How can a binder grip a helical surface where hydrophobic side chains lie among charged and polar ones? It must cover the former without stripping the latter of water and leaving them unpaired. Here the surface belongs to a bacterial YCII-related domain-containing protein, and the binder is a nanobody. All structures and binding effects described are computed predictions, not measurements.

Target sequence: MIKYLVLAMRTPAWSDAAIEPHRQWLAAVREAGQLDCTGRFPDGSGGAYVVLAENLDAARELVFTDPIHTSGASDLTIYEWEITG

Starting nanobody: QLQLVESGGGLVQAGGSLRLSCTASGRTDSMGWFRQGPGKEREFVALILSRSGTTYYADSVKGRFTISRDNAKNTLYLQMNSLKSEDTAVYYCAALYADEGGNEYYYYWGKGTRVTVSS

Predicted complex (target, then binder):
């Protein structure tokens, strides 16, 4: 499994209504053993999380189902992330 | 223009079972179920990935609900067992569609099917 860093940056269409379904989705991904870590940016601009997937296509197929994105609340950017530290 | 049509909702007593279906008008990638109860925000229920067939469930339904799909029929299912009053909601089908180049992803919602669980 490869690590993929996901940046979730808020859009002008942000709504707090996206938070709970996003947390539920993250919990399900964690239960599947595919969530490494999560975090938020204290300035309120967004957050990031790390998922485990076989390749970039698999990561996109999972990550773009995230309610934080499908609601329009955040734009997601995905990077393959090799840990060096 | 992908269209998703849910069916199978209805009134059922607590402890009972229902099976929801969602037929897509064409090819989909990952598909899932969401629900919105009275006075609540829409919440995640279940997801199935198109490539691996891996399934994901919200904690509130795990062990009671089973998501599955029939690719030949472009149909997603949600088997709901041991229903509780808190499962009362409108259930929405959702689907991810990747364009042929794989560079753009689109997300589509169905109109919903109502499930009412009586005590």
């Amino acid at each position: 499994m490869i690590k993929y860093l996901v940046l979730a940056m808020r859009t002008p269409a942000w709504s707090d209504a996206a938070i709970e379904p996003h947390r539920q989705w993250l919990a399900a991904v964690r239960e599947a053993g595919q969530l490494d870590c999560t975090g938020r940016f204290p300035d309120g601009s967004g957050g990031a999380y790390v998922v485990l997937a076989e390749n970039l296509d698999a990561a996109r197929e999972l990550v773009f189902t995230d309610p934080i994105h499908t609601s329009g609340a955040s734009d997601l950017t995905i990077y393959e992330w090799e840990i060096t530290g | 223009q992908l269209q998703l049509v849910e069916s199978g909702g209805g009134l059922v007593q607590a402890g009972g079972s229902l099976r929801l279906s969602c037929t897509a008008s064409g090819r989909t990638d990952s598909m899932g179920w969401f629900r919105q109860g009275p006075g609540k925000e829409r919440e995640f229920v279940a997801l199935i990935l198109s490539r691996s067939g891996t399934t994901y469930y919200a904690d509130s339904v795990k062990g009671r609900f089973t998501i599955s799909r029939d690719n030949a029929k472009n149909t997603l299912y949600l088997q709901m067992n041991s229903l509780k009053s808190e499962d009362t909601a409108v259930y929405y089908c959702a689907a991810l569609y990747a364009d042929e180049g794989g560079n753009e992803y689109y997300y589509y919602w169905g109109k919903g099917t109502r499930v009412t669980v009586s005590s």

Numbering is sequential along each chain, not by an antibody scheme. Every replacement is in the nanobody, and each mutant is built on and compared with the current lead, initially the starting design.

## Mutant 1

Q: With Leu47Phe, Leu49Val and Leu96Asn, is predicted binding stronger or weaker?

A: Much weaker. In the current lead, Leu47 rests against target Thr65, Leu49 against target Glu61 and Leu62, and Leu96 against target Glu61, Phe64 and Thr65. The mutant has no reliable bound arrangement. Altered shapes and a new polar amide may spoil this packing, but their effects cannot be separated.

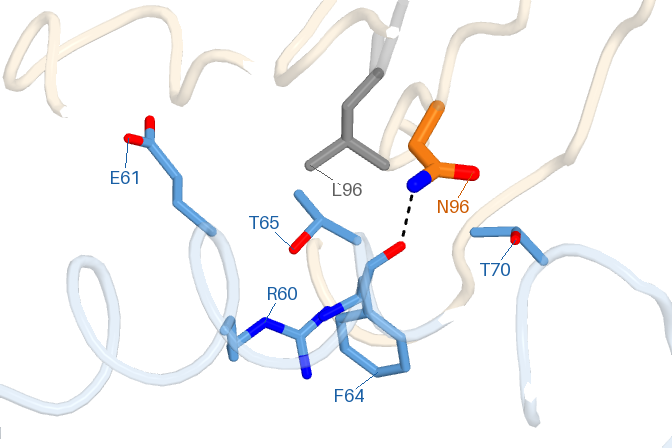
Leu96Asn, with the old side chain gray, the new one orange, and target residues including Glu61, Phe64 and Thr65 blue. Each close-up shows one of several predicted models, with close polar atoms joined by dashes; a bond that most other predictions lack is treated as absent in the text.

## Mutant 2

Q: Is Ser30Arg expected to reinforce the interaction?

A: No, it is expected to undermine it severely. Binder Ser30 hydrogen-bonds to the side chain and backbone of target Glu61. Arginine could in principle pair with glutamate, yet the mutant cannot be placed with confidence, perhaps because the long side chain lacks room.

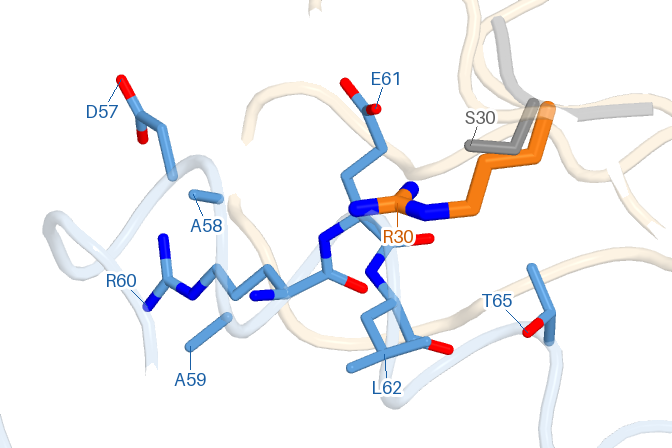
Ser30Arg overlaid on the current lead's pose, near target Asp57, Glu61 and Thr65.

## Mutant 3

Q: Gain, loss or no change from Leu47Asn, Arg51Lys and Tyr56Pro?

A: A large predicted loss, with an uncertain pose. Binder Tyr56 normally covers target Ala28, Val29, Ala32 and Leu62 and hydrogen-bonds to target Gln34. Proline has neither that reach nor a hydroxyl. The other replacements may also disturb contacts with target Thr65 and Glu61.

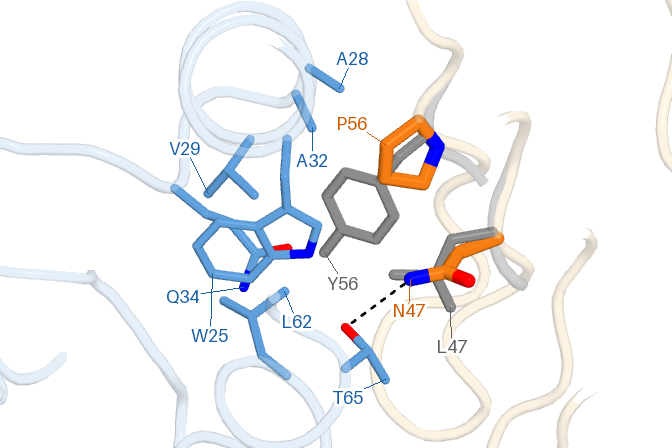
Tyr56Pro and Leu47Asn with target Ala28, Val29, Gln34, Leu62 and Thr65.

## Mutant 4

Q: Which word fits the modelled binding of Leu49Tyr: stronger or weaker?

A: Weaker, by a wide margin. Binder Leu49 fits against target Glu61 and Leu62, whereas tyrosine yields no convincing complex. Its larger, rigid ring probably suits this space poorly.

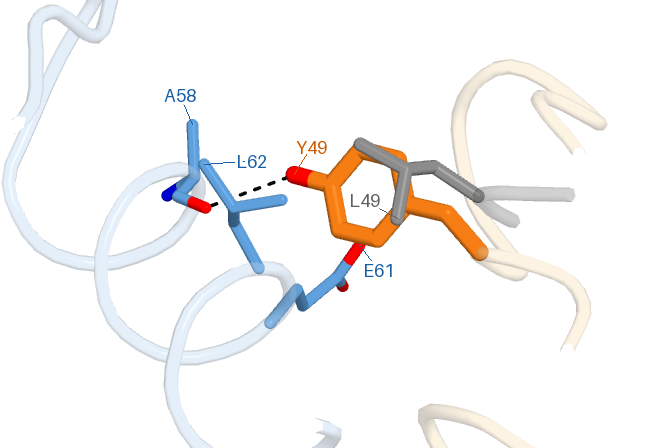
Leu49Tyr beside target Ala58, Glu61 and Leu62.

## Mutant 5

Q: Is the interaction predicted to be reinforced by Arg51Trp?

A: No, greatly undermined. Binder Arg51 lies against target Glu61 and hydrogen-bonds to it through its own backbone. With tryptophan, no dependable pose emerges. Trading a flexible cation for a bulky neutral ring plausibly suits this acidic area badly.

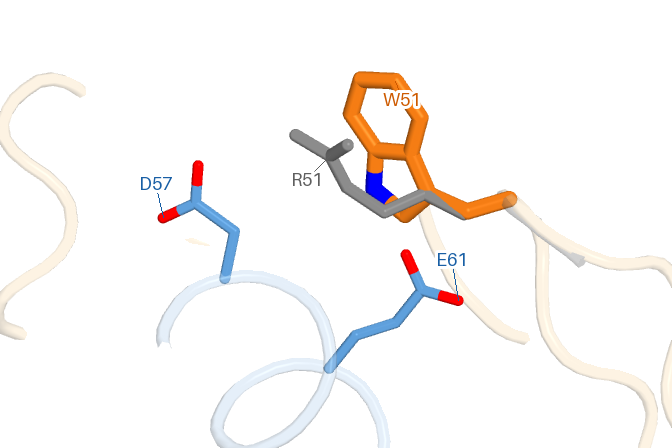
Arg51Trp superimposed on the current lead's pose, with target Asp57 and Glu61.

## Mutant 6

Q: Do Ser30Ala, Leu96Ile and Tyr107Trp bring gain, loss or no change?

A: A large computed loss, and the docking is unresolved. Alanine lacks the hydroxyl that bonds to target Glu61, isoleucine reshapes a contact with target Phe64, and tryptophan enlarges the ring facing target Thr65 and Thr70. No single replacement can be blamed.

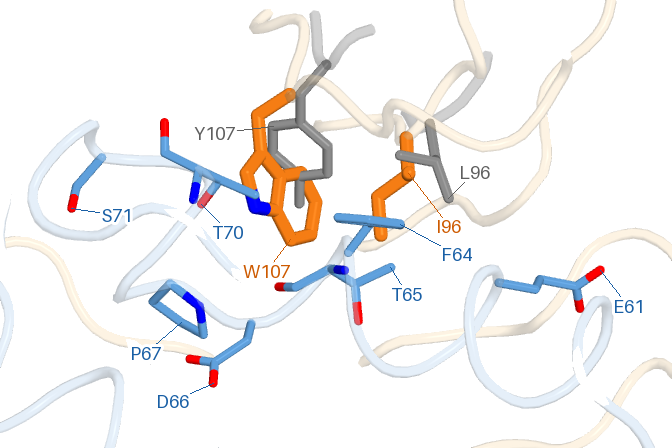
Tyr107Trp and Leu96Ile overlaid on the current lead's pose, near target Phe64, Thr65 and Thr70.

## Mutant 7

Q: Stronger or weaker binding with Leu49Glu, Ser50Lys and Tyr107Asn?

A: Far weaker, as modelled. Binder Leu49 and Ser50 both contact target Glu61, while Tyr107 meets target Thr65 and Thr70. No trustworthy pose shows the new contacts, but repulsion between the introduced glutamate and target Glu61 is one possible cause.

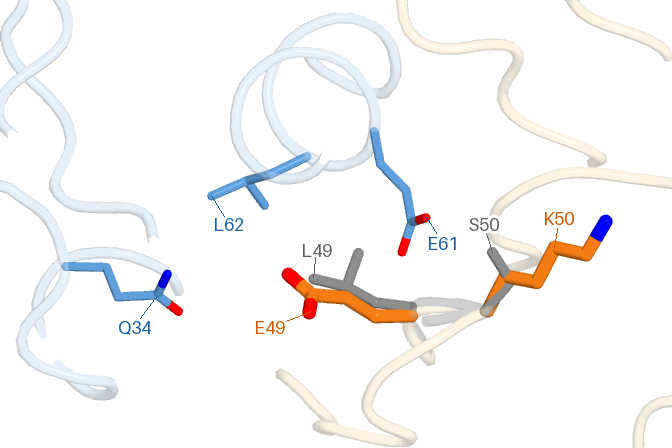
Leu49Glu and Ser50Lys placed on the current lead's pose, with target Gln34, Glu61 and Leu62.

## Mutant 8

Q: Are Ser30Arg, Tyr56Trp and Leu96Thr likely to reinforce the interaction?

A: No, they are predicted to weaken it sharply, leaving its geometry uncertain. Ser30Arg is unfavorable alone, so this says little about enlarging the ring over target Ala28 and Val29 or shortening the side chain against target Phe64.

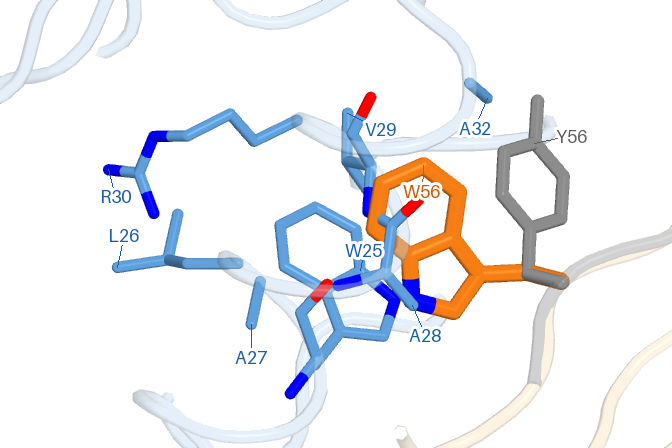
Tyr56Trp overlaid on the current lead's pose, near target Ala28, Val29 and Ala32.

## Mutant 9

Q: Gain, loss or no change from Thr54Asn, Asp99Ser and Tyr107Val?

A: A predicted gain, and all three enter the current lead. Binder Val107 keeps tyrosine's contact with target Thr70 but not with Thr65. Binder position 54 loses a faint contact with target Gln34, and position 99 has no persistent contact before or after. Binder Ser30 also loses its hydrogen bonds to target Glu61, and Leu96 its packing there. These contacts do not explain the improvement.

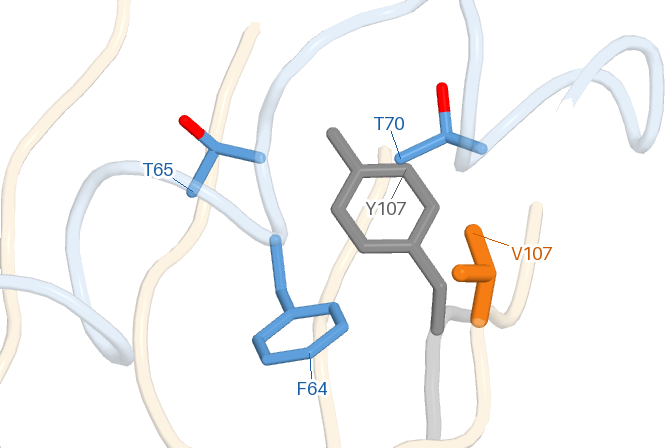
Tyr107Val with target Phe64, Thr65 and Thr70.

## Mutant 10

Q: Do Ser50His, Tyr56Gln and Tyr105Thr make computed binding stronger or weaker?

A: Much weaker, with no well-defined complex. In the current lead, Ser50 hydrogen-bonds to target Glu61, Tyr56 covers the patch around target Val29, and Tyr105 meets target Phe64. Exchanging both rings for smaller polar groups probably sacrifices hydrophobic packing.

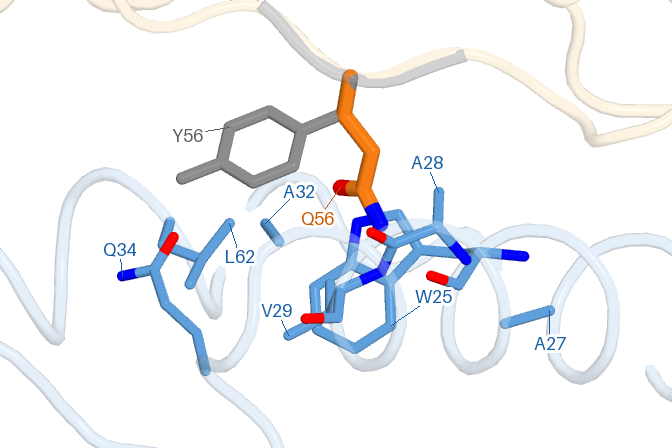
Tyr56Gln superimposed on the current lead's pose, with target Val29, Gln34 and Leu62.

## Mutant 11

Q: Should we expect Leu96Tyr, Tyr106Pro and Val107Asp to reinforce the interaction?

A: No, the prediction is far worse. Binder position 96 shifts from target Phe64 and Thr65 to Thr65 and Thr70. Binder Asp107 still meets target Thr70, while position 106 remains without lasting contact. Binder Asp59 now approaches target Glu31, a like charge. That repulsion, partial burial of Asp107 or backbone strain from proline could each contribute.

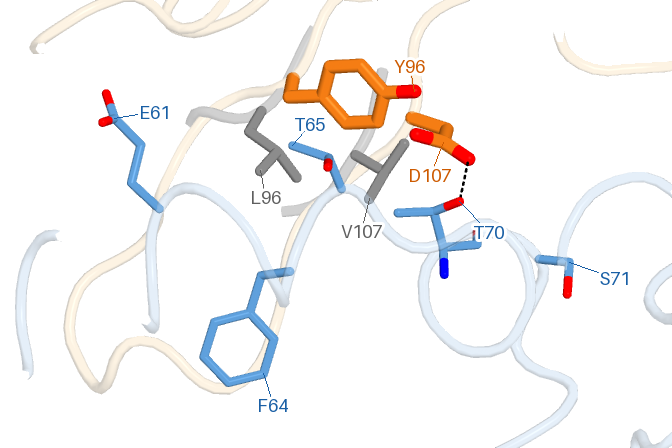
Leu96Tyr and Val107Asp near target Phe64, Thr65 and Thr70.

## Mutant 12

Q: Do Asp29Tyr, Leu96Tyr and Ala98Arg give gain, loss or no change?

A: A computed gain, making this the current lead. Binder Tyr96 again exchanges target Phe64 for Thr70 while keeping Thr65. Binder positions 29 and 98 make no consistent contact before or after, so the source of the gain is unclear. Leu96Tyr is evidently acceptable here, which casts suspicion on its companions in mutant 11.

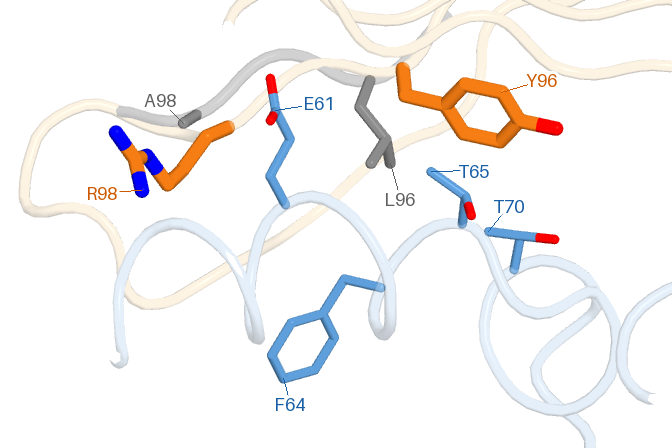
Leu96Tyr and Ala98Arg with target Glu61, Phe64, Thr65 and Thr70.

## Mutant 13

Q: Is the Leu47His mutant a stronger or weaker binder?

A: Much weaker, by prediction. Histidine keeps leucine's packing against target Thr65, adds a hydrogen bond to it and reaches target Trp25. Binder Tyr29 also meets target Glu61. More contacts need not help: removing water from the polar ring may cost more than they repay.

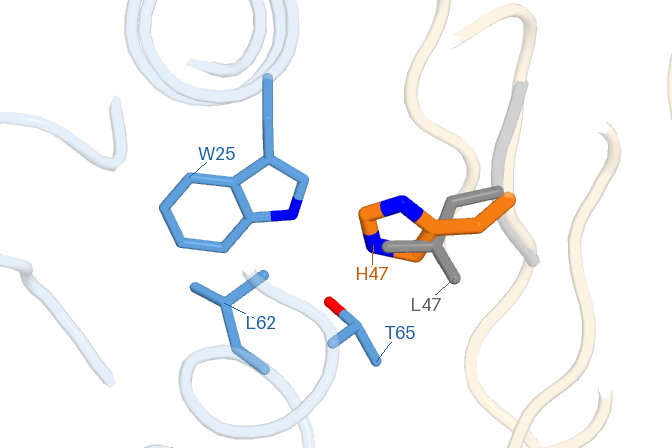
Leu47His among target Trp25, Leu62 and Thr65.

## Mutant 14

Q: Is Asn103Glu likely to reinforce the interaction?

A: No, predicted binding stays about the same, and the replacement is not kept. Both side chains only graze target Arg60. An opposite charge nearby seems to offer little when no salt bridge forms.

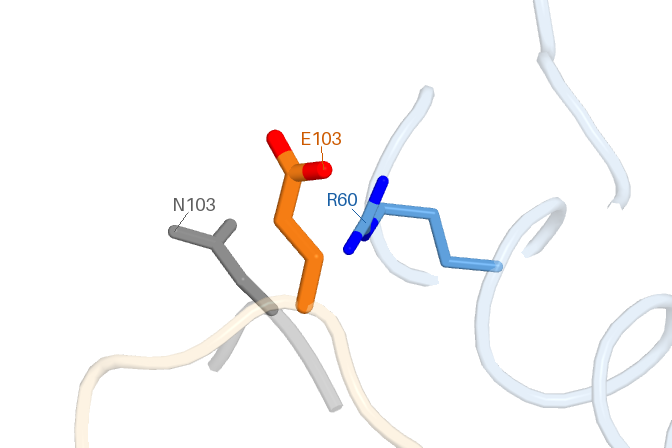
Asn103Glu beside target Arg60.

## Mutant 15

Q: Gain, loss or no change from Ser30Lys, Leu49His and Arg51Lys?

A: A large modelled loss, without a credible pose. In the current lead, Ser30 skims target Glu61 and Thr65, Leu49 contacts target Glu61 and Leu62, and Arg51 forms a salt bridge with target Asp57. Crowding at binder positions 30 and 49 would fit mutants 2 and 4, though neither is isolated here.

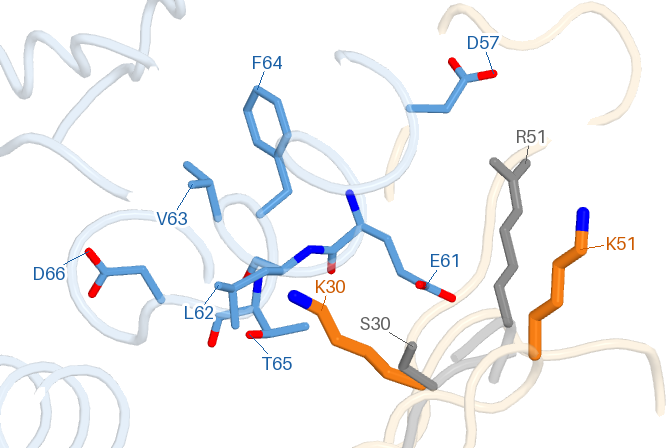
Ser30Lys and Arg51Lys overlaid on the current lead's pose, near target Asp57, Glu61 and Thr65.

## Mutant 16

Q: With Ser30Ala alone, is predicted binding stronger or weaker?

A: Stronger, and alanine joins the current lead. Serine only brushes target Glu61 and Thr65, and alanine just Thr65. Binder Tyr29 now lies against target Glu61 and hydrogen-bonds to the backbone of target Phe64, while binder Glu43 gains packing with target Gln24. Target Glu61 loses packing with binder Leu49 and hydrogen bonds from the backbones of binder Ser50 and Arg51.

Dropping a hydroxyl that no longer bonds to the target may let its neighbors settle more favorably. Mutant 6 carries the same replacement, but with other changes and on a design where that hydroxyl is still engaged.

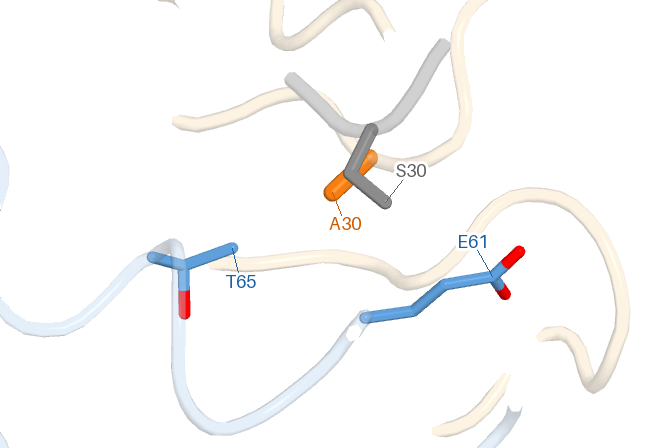
Ser30Ala with target Glu61 and Thr65.

## Mutant 17

Q: Are Tyr29Asn, Leu47Ile and Tyr105Leu expected to reinforce the interaction?

A: No, to undermine it greatly. Binder Asn29 only grazes target Glu61 and loses tyrosine's hydrogen bond to target Phe64. Binder Ile47 retains target Thr65, while Leu105 keeps target Phe64 but trades Arg60 for Thr70. Among other shifts, binder Arg51 loses a salt bridge to target Glu61, and binder Arg98 nears the like-charged target Arg60. The two rings may help hold these charges in favorable positions.

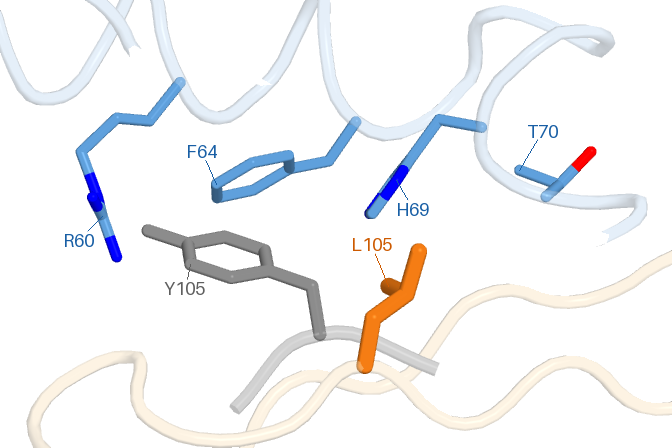
Tyr105Leu with target Arg60, Phe64, His69 and Thr70.

## Mutant 18

Q: Gain, loss or no change from Leu47Asp, Tyr56Phe and Tyr105Trp?

A: A large predicted loss, and the nanobody's placement is uncertain. Aspartate puts charge where leucine meets target Thr65, phenylalanine lacks a hydroxyl for target Gln34, and tryptophan adds bulk by target Arg60 and Phe64. A polarity penalty at binder position 47 would agree with mutant 13, but all three may matter.

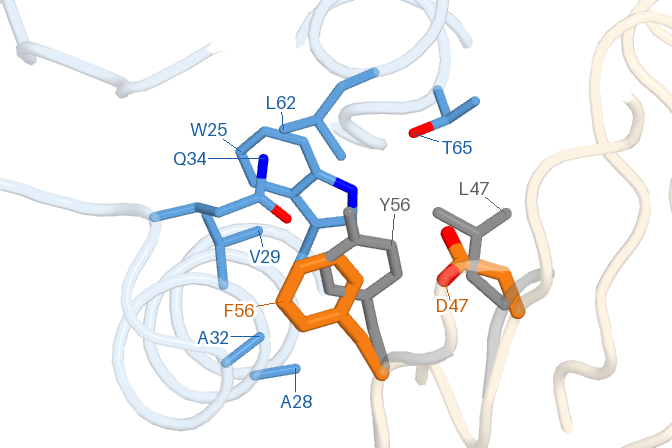
Tyr56Phe and Leu47Asp placed on the current lead's pose, near target Trp25, Gln34 and Thr65.

## What this target wants

The best design is mutant 16, predicted to bind far better than the start. It carries Asp29Tyr, Ser30Ala, Thr54Asn, Leu96Tyr, Ala98Arg, Asp99Ser and Tyr107Val, and its interface is modelled with confidence.

Final sequence: QLQLVESGGGLVQAGGSLRLSCTASGRTYAMGWFRQGPGKEREFVALILSRSGNTYYADSVKGRFTISRDNAKNTLYLQMNSLKSEDTAVYYCAAYYRSEGGNEYYVYWGKGTRVTVSS

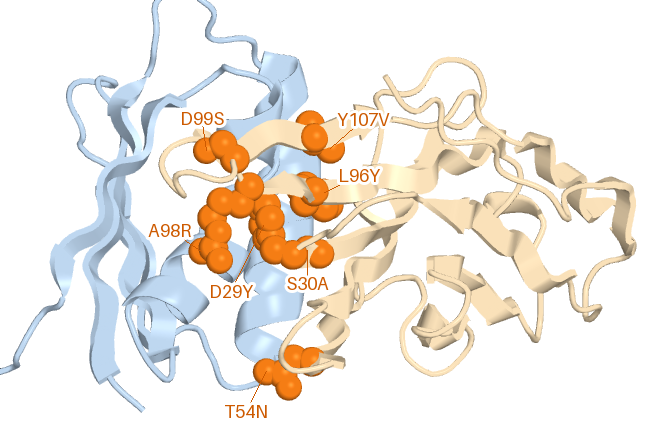
The final complex, with the target pale blue, the binder pale orange and side chains that differ from the start as orange spheres.

The predictions favor aromatic cover for the target's helices. Binder Phe44 lies over target Gln24, Trp25 and Ala28, and binder Tyr56 spans target Ala28, Val29, Ala32 and Leu62 while bonding to Gln34. Binder Tyr105 meets target Arg60 and Phe64, Tyr96 meets target Thr65 and Thr70, and Phe34 meets target Pro67. Aliphatic side chains complete the fit: binder Leu47, Leu49 and Val107 face target Thr65, Leu62 and Thr70, respectively.

The favored model also gives target glutamates positive partners. Binder Arg51 and Arg98 both pair with target Glu61 in the final complex, with binder Tyr29 packed alongside, and binder Lys62 pairs with target Glu31.

The firmest guidance comes from single replacements, where the predictions favor a small residue at binder position 30, leucine at 47 and 49, and arginine at 51. They argue against a long cation at 30, a polar ring at 47 and bulky aromatics at 49 or 51. Replacing binder Tyr56 or Tyr105 also looks unfavorable, though that evidence comes only from combined replacements.